# Designing a minibinder against a ChrR-like cupin protein

The surface covered by this binder combined an exposed loop, stretches of strand and a helix near the C-terminus, with acidic side chains scattered among greasy ones. It belonged to a ChrR-like cupin domain-containing protein from Pseudomonadota.

Target sequence: MTQFCFDDSRIRWQALPDIAHLHYSILDIDRTNRIIDVLFKLAAGRRIVLHRHKVLNKTFVVQGEHRLYEATGELMEARGAGTYTVSEPADKPHSEGGGDQDAIVLFSIRGSDGVLYEILDDEMNPVGELSWQDFIDLYQAQTQA

Starting binder, 69 residues: SEKDVETLKRILENMKNMPLEELLSAMFYLIRIAVRARKNDPELYRLAKEVYREVKKERKKKRAREEQQ

Predicted structure:
């Protein structure tokens, strides 16, 4: 039985600086409508830093299994390839990762030019942010690389 | 650790000369240090958060200057 495999050979993957187990490729930033379309690659069997969503996220799993974890480390949800999800902003934090293989997920981040994600330590204290302007800077660096 | 503290001090000393992309990288580095230090090194945790705030402020100023030119 032939299994679908996403060919990412034309994707220029970038590491998000010092955020382990996460690569990205920004596809578009629509300044007028405040939409960022970005591919994230989440490492197999790993979890990225704990965070919460400050804006609307629409996601589509392109390949693999997109696993979401509670702050405790317990598996909250596993989304297979082809899953489309609309996630409203929420105070409840989570982390995420791939499954048996790297997960590739399209994120469409919408509705604000401010703080998009709040990053937390393991005791749920805020330690940083990822903002609209951060994505602008990352995109500029990506196109000049 | 002592190496981490020295790195944070170098960031403070050099941040005015860092381009925007390097300032962003420094901010993510400082986040990683804060997360790792939370339980076992409260002084490093505190310092990382302070340096993060300073780098964030410097990055905002540098962006504003570049947009005026």
């Amino acid at each position: 039985m032939t299994q679908f495999c996403f060919d990412d050979s034309r994707i220029r993957w970038q590491a998000l600086p010092d955020i382990a187990h996460l690569h990205y490729s920004i596809l578009d930033i629509d300044r007028t409508n405040r939409i960022i379309d970005v591919l994230f690659k989440l490492a197999a069997g790993r979890r990225i830093v704990l965070h919460r969503h400050k804006v609307l996220n629409k996601t589509f799993v392109v390949q693999g299994e997109h696993r979401l974890y509670e702050a405790t480390g317990e598996l909250m949800e596993a989304r297979g390839a082809g899953t489309y999800t609309v996630s409203e902003p929420a105070d409840k934090p989570h982390s995420e990762g791939g499954g048996d293989q790297d997960a590739i997920v399209l994120f469409s981040i919408r509705g604000s030019d401010g703080v998009l994600y709040e990053i937390l330590d393991d005791e749920m204290n805020p330690v940083g942010e990822l903002s609209w302007q951060d994505f602008i800077d990352l995109y500029q660096a990506q196109t000049q690389a | 650790s002592e190496k981490d503290v020295e790195t944070l001090k170098r960031i403070l000393e050099n941040m005015k000369n860092m381009p925007l992309e390097e300032l962003l990288s420094a901010m993510f580095y400082l986040i990683r240090i804060a997360v790792r230090a939370r339980k076992n090194d409260p002084e490093l945790y505190r310092l990382a958060k302070e340096v993060y705030r300073e780098v964030k402020k410097e990055r905002k100023k540098k962006r504003a200057r570049e947009e005026q030119q």

The binder's second helix lay across the target's L16–I19 loop and the strand residues I119, D121 and V127. Its third helix ran past target E129 toward the helix bearing D134 and D137. All structures and binding changes here were computed, and none was measured. Each step made one or more replacements in the working design, the best sequence up to that point, and was compared with it.

1. S25R/F28Y/Y29R/K56L was predicted to weaken binding. In the binder's second helix, R25 made hydrogen bonds to target Y24 and the A15 backbone, while Y28 gave up phenylalanine's contact with target P17 but reached I119 and D134. R29 formed a salt bridge to target D18 as binder R32 lost its own. In the third helix, L56 dropped lysine's salt bridge to target E129. The lost charge pairs may have outweighed the gains, but no single replacement could be blamed.

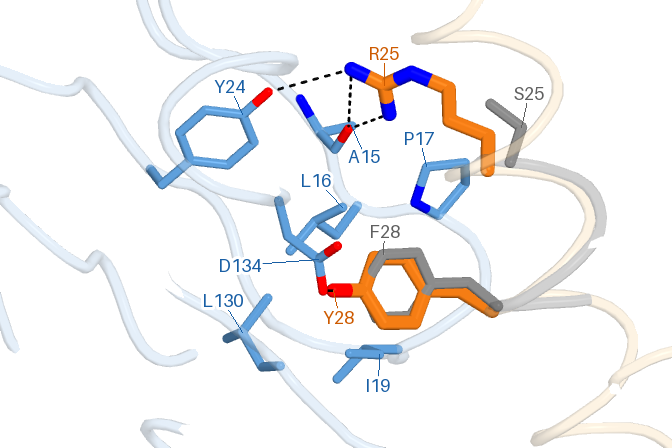
F28Y and S25R near target A15, L16, P17, Y24 and D134, with old side chains in gray, new ones in orange and target residues in blue. Here and below, any dashes link polar atoms that lie close in one sampled model; the description keeps to bonds found in a majority of the models.

2. With R59F, predicted binding was much weaker. Binder R59, in the third helix, had formed salt bridges with target D134 and D137. The variant could not be placed reliably on the target, but an uncharged ring seems a poor partner for these carboxylates.

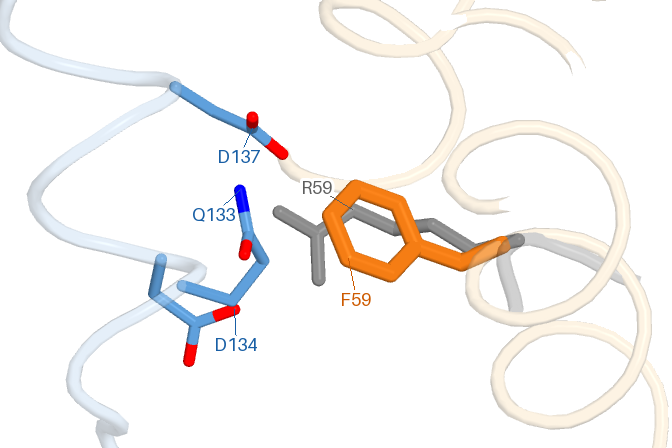
R59F, laid onto the earlier design's pose, beside target Q133, D134 and D137.

3. L24I/Y29F/A34M/K39Q was expected to reduce affinity sharply. Binder L24 had rested against target D134 and L138, Y29 against D18 and A34 against V127, while K39, in a loop, only grazed D122 and E123. The new complex was too uncertain to show which replacement did the harm.

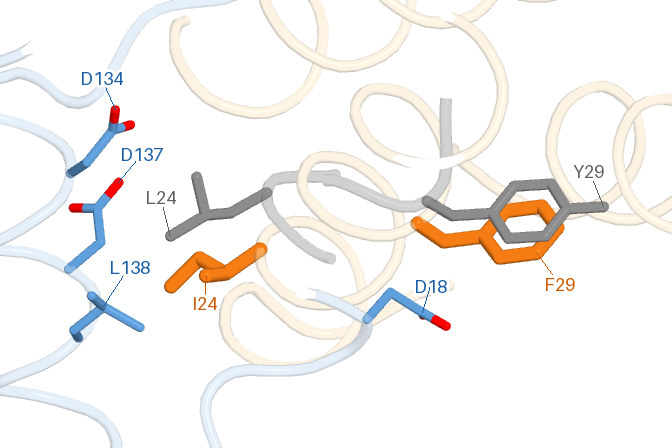
L24I and Y29F with target D18, D134, D137 and L138.

4. The Y45K/K49F/Y52R/R63T variant was predicted to bind far more weakly. All these positions lay in the third helix. Binder Y45 had hydrogen-bonded to target D121, Y52 had covered G128, and R63 had paired with D137, whereas K49 had only brushed P126. Removing so much together plausibly unseated the helix, though no dependable pose emerged to confirm it.

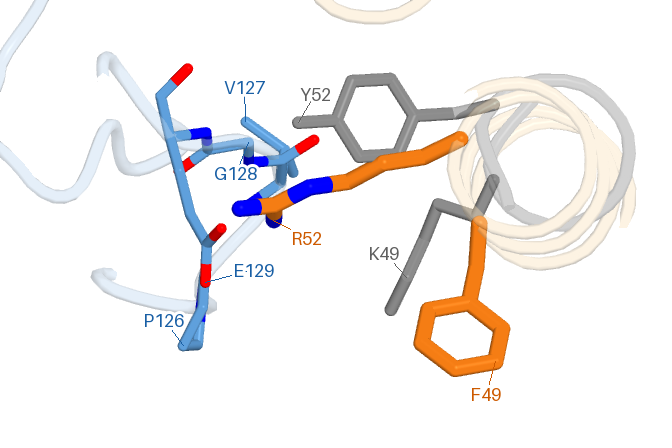
Y52R and K49F, laid onto the earlier design's pose, along target P126, V127, G128 and E129.

5. R59N was predicted to weaken binding. The short, neutral asparagine lost arginine's salt bridges and hardly reached target D137. Binder L24 also slipped off target D134, although R63 picked up a hydrogen bond to Q140. Polarity alone appeared insufficient here, without reach or positive charge.

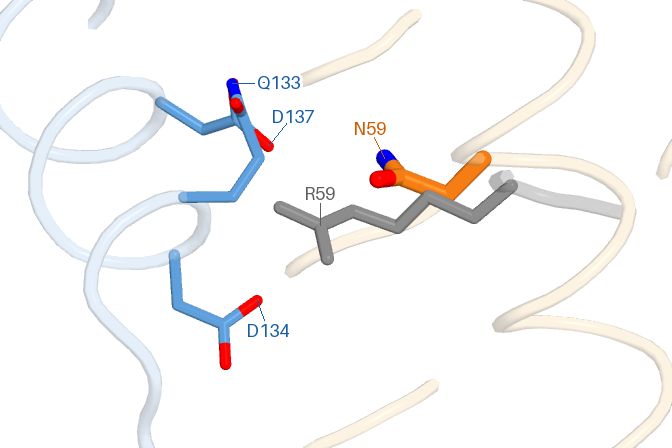
R59N facing target Q133, D134 and D137.

6. Predicted binding was much weaker with R59Y as well. Tyrosine hydrogen-bonded to target D137, and binder V35 gained contact with target V49, but the salt bridges to D134 and D137 were gone. A neutral hydroxyl was apparently a poor substitute for a cation between neighboring aspartates.

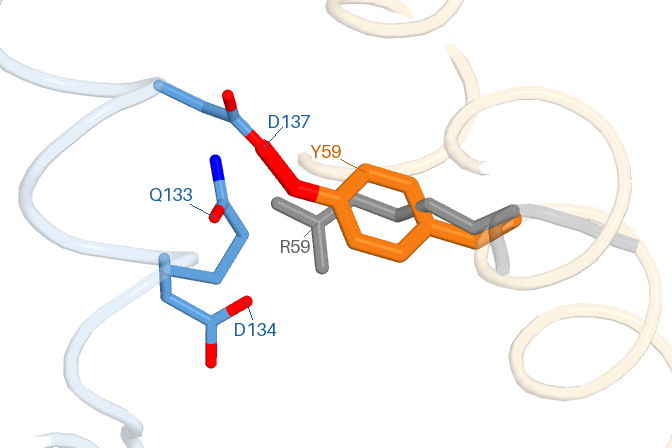
R59Y next to target Q133, D134 and D137.

7. V35E was expected to reduce affinity greatly. Binder V35, in the second helix, had sat against target D121. The variant's placement was unreliable, so the cause was uncertain, but glutamate would have traded a nonpolar contact for a negative charge beside another one.

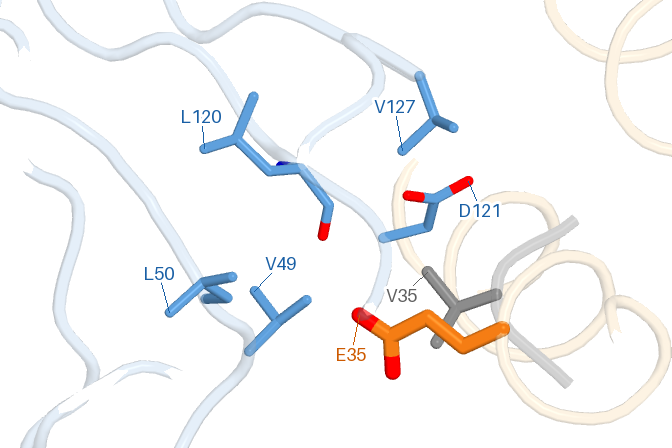
V35E among target V49, L120, D121 and V127.

8. V35I was predicted to strengthen binding. Isoleucine kept valine's contact with target D121 and extended to V127. Its extra carbon probably filled space against that greasy strand residue while preserving a branched, nonpolar shape. The working design now carried I35.

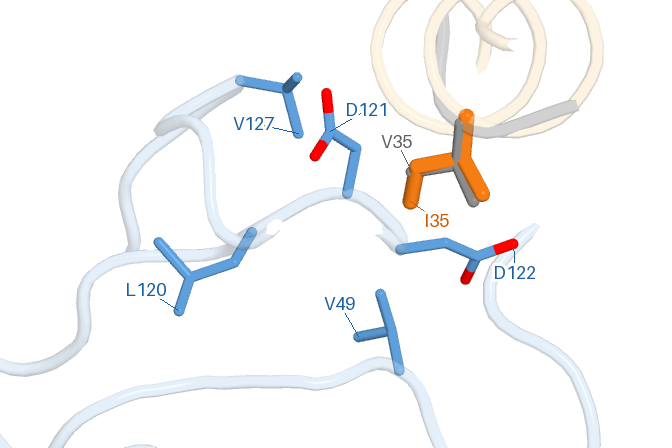
V35I among target V49, L120, D121 and V127.

9. E21I/I31W/I35K/R63L made predicted binding far weaker. Binder E21 had made no lasting contact, but I31 had nestled against target I119, V127 and G128, I35 against D121 and V127, and R63 had paired with D137. Tryptophan may have crowded the strands, or lysine may have spoiled the nonpolar contact. With no trustworthy pose, these remained guesses.

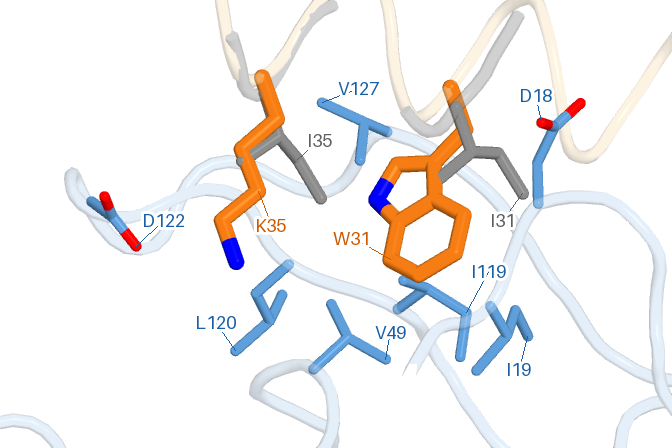
I31W and I35K near target I19, V49, I119, D122 and V127.

10. The I35Q variant was predicted to bind much more weakly. Glutamine still touched target D121 and added a hydrogen bond to the L120 backbone, but it lost V127, and binder F28 lost target P17. Together with the other variants at position 35, this suggested that nonpolar packing was worth more there than a hydrogen bond.

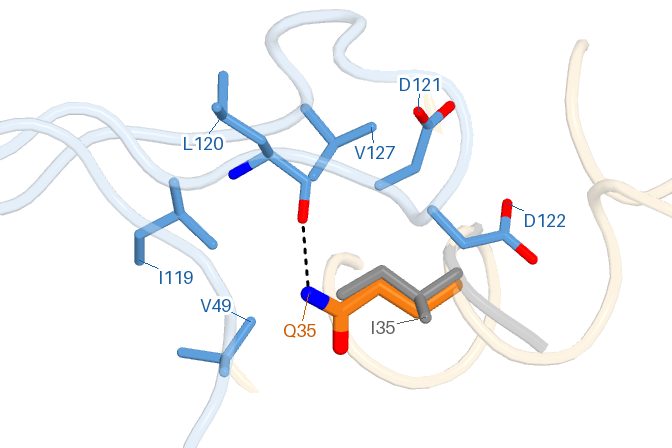
I35Q beside target I119, L120, D121 and V127.

11. Y52A was expected to reduce affinity substantially. Binder Y52 had lain over target G128 and hydrogen-bonded to the E129 backbone. Alanine did neither, and binder Y45 also came off target V127. Glycine leaves a strand's backbone exposed, which likely made this a good seat for a flat ring tipped with a hydroxyl.

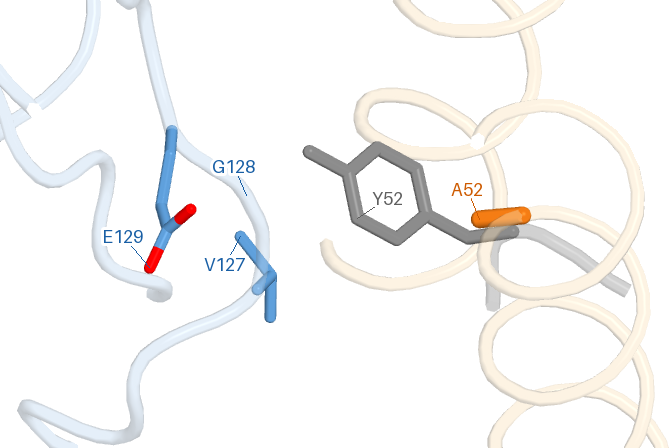
Y52A opposite target V127, G128 and E129.

12. R63Y left predicted binding about the same. Near the end of the third helix, tyrosine kept arginine's contact with target Q133 and replaced the salt bridge to D137 with packing and a hydrogen bond. Charge seemed less important here than at binder position 59. The working design kept R63.

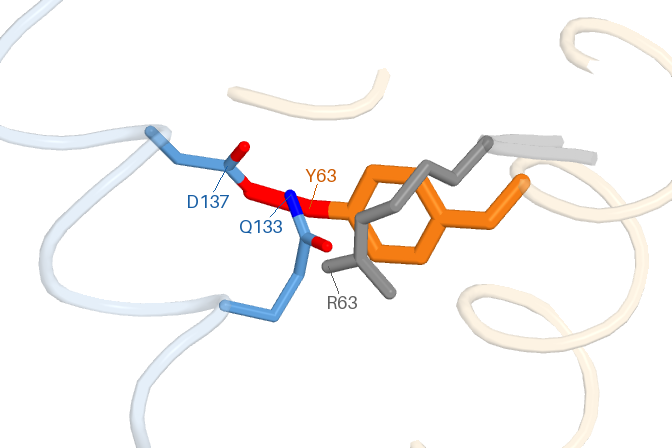
R63Y with target Q133 and D137.

13. With E21M, the binder was predicted to bind more tightly. Glutamate, near the start of the second helix, had no stable partner, whereas methionine settled against target D137, L138 and A141. The flexible, nonpolar side chain probably helped by covering more of the target helix, and removing a negative charge near D137 may have contributed. M21 joined I35 in the working design.

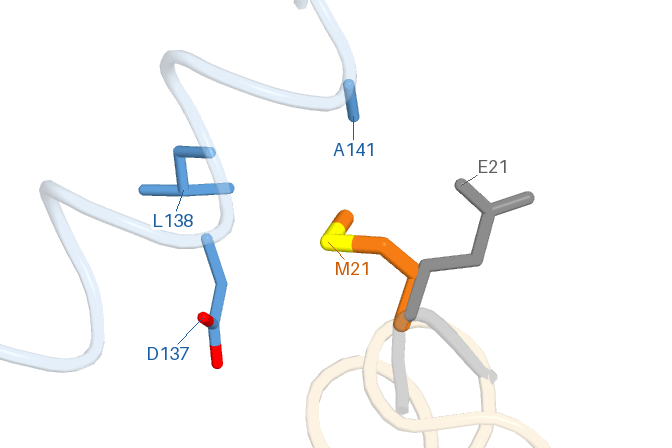
E21M beside target D137, L138 and A141.

14. R59Y, now tried alongside M21 and I35, was predicted to weaken binding. Tyrosine again exchanged the salt bridges to target D134 and D137 for a hydrogen bond to D137, and binder R63 added some packing against that aspartate. The penalty was smaller than in step 6, but it pointed to the same preference for positive charge.

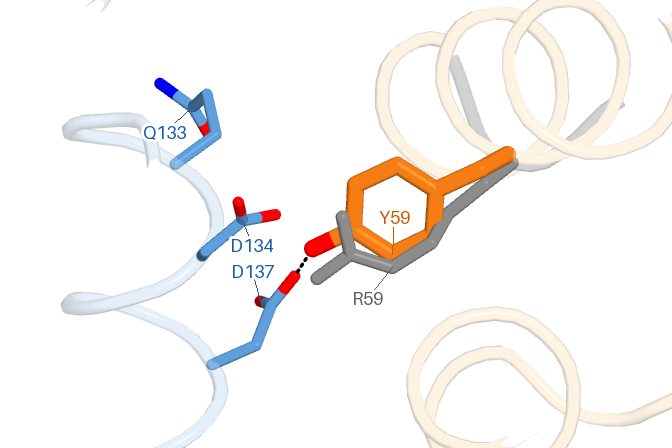
R59Y facing target Q133, D134 and D137.

15. Predicted binding became much weaker with L24W. Tryptophan retained leucine's contacts with target D134 and L138 and also reached L16 and L130, but binder F28 lost its hold on L16. The large ring may have intruded on space that F28 used, so touching more of the target did not mean fitting it better.

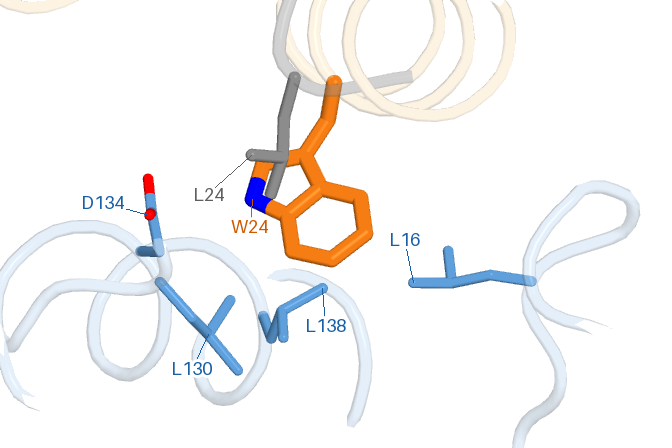
L24W among target L16, L130, D134 and L138.

16. L20P/A37S/K56R/R59K was expected to enhance affinity. Binder R56 kept lysine's salt bridge to target E129, packed against that residue, hydrogen-bonded to its backbone and reached D134 with a further salt bridge. K59 preserved the pairing with D134 and D137. Like the residues they replaced, P20 only skimmed target D137 and S37 made no persistent contact. Elsewhere, binder R38 shifted a salt bridge from target D121 to D122, and R63 hydrogen-bonded to Q140. Arginine's broad, charged head at position 56 offered a plausible explanation, but it was never tested alone. All four replacements entered the working design.

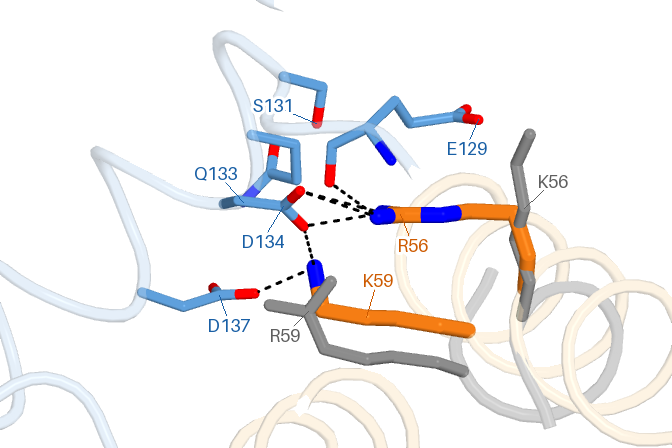
R59K and K56R near target E129, S131, D134 and D137.

17. I31T had little effect on predicted binding. Threonine, branched like isoleucine, kept the contacts with target I119, V127 and G128 and added a hydrogen bond to the V127 backbone. That bond may have offset the smaller nonpolar surface. I31 stayed in the working design.

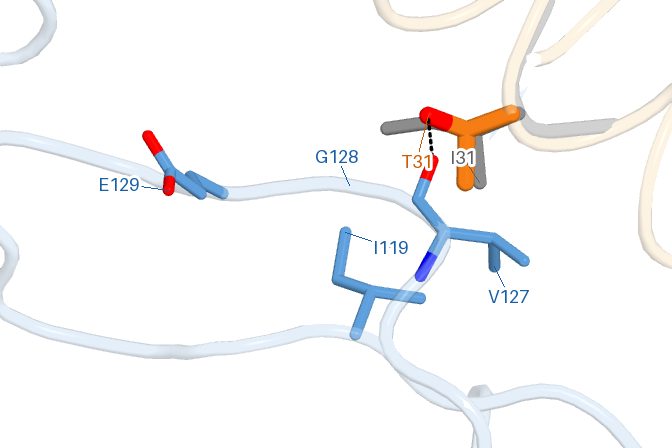
I31T against target I119, V127, G128 and E129.

18. Predicted binding was essentially unchanged by V5L. Position 5 lay in the binder's first helix, where neither valine nor leucine engaged the target, and the replacement was not kept.

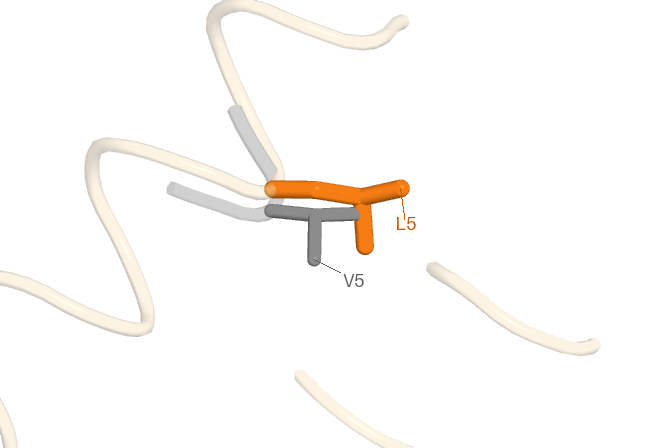
V5L, with no target residue close enough to be drawn.

The best design overall came from step 16 and carried L20P/E21M/V35I/A37S/K56R/R59K. It was predicted to bind far more tightly than the starting binder, with a confidently modelled interface.

Final binder: SEKDVETLKRILENMKNMPPMELLSAMFYLIRIAIRSRKNDPELYRLAKEVYREVRKEKKKKRAREEQQ

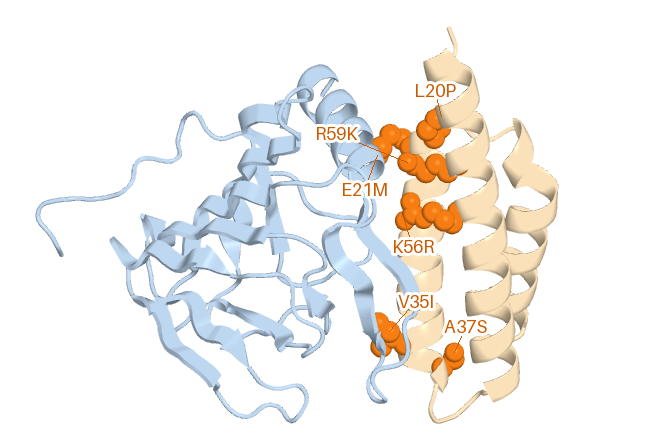
The whole final complex, with the target in pale blue, the binder in pale orange and side chains that differ from the start as orange spheres.

For this target, the predictions favored well-fitted nonpolar side chains along the binder's second helix: methionine at 21 against target L138 and A141, leucine at 24 against L138, and isoleucine at 35 against V127. Binder F28 covered the target's L16–I19 loop, though it was never varied alone. Position 31 accepted either isoleucine or threonine over the strands. In the third helix, tyrosine at 52 was favored over alanine for covering target G128 and bonding to the E129 backbone.

Around that packing, the predictions favored long, positive side chains facing the target's acids. The clearest case was binder position 59, where arginine or lysine bridged target D134 and D137. Binder R56 reached E129 and D134, R32 paired with D18, and R38 with D122 and E123, although their individual contributions were not isolated. Position 63 tolerated tyrosine as well as arginine.

The changes to avoid, by these predictions, were neutral residues at binder position 59, polar or acidic ones at 35, tryptophan's bulk at 24 and trimming Y52 to alanine. A new hydrogen bond generally did not repay the loss of a well-placed nonpolar contact at 35 or of the positive charge at 59.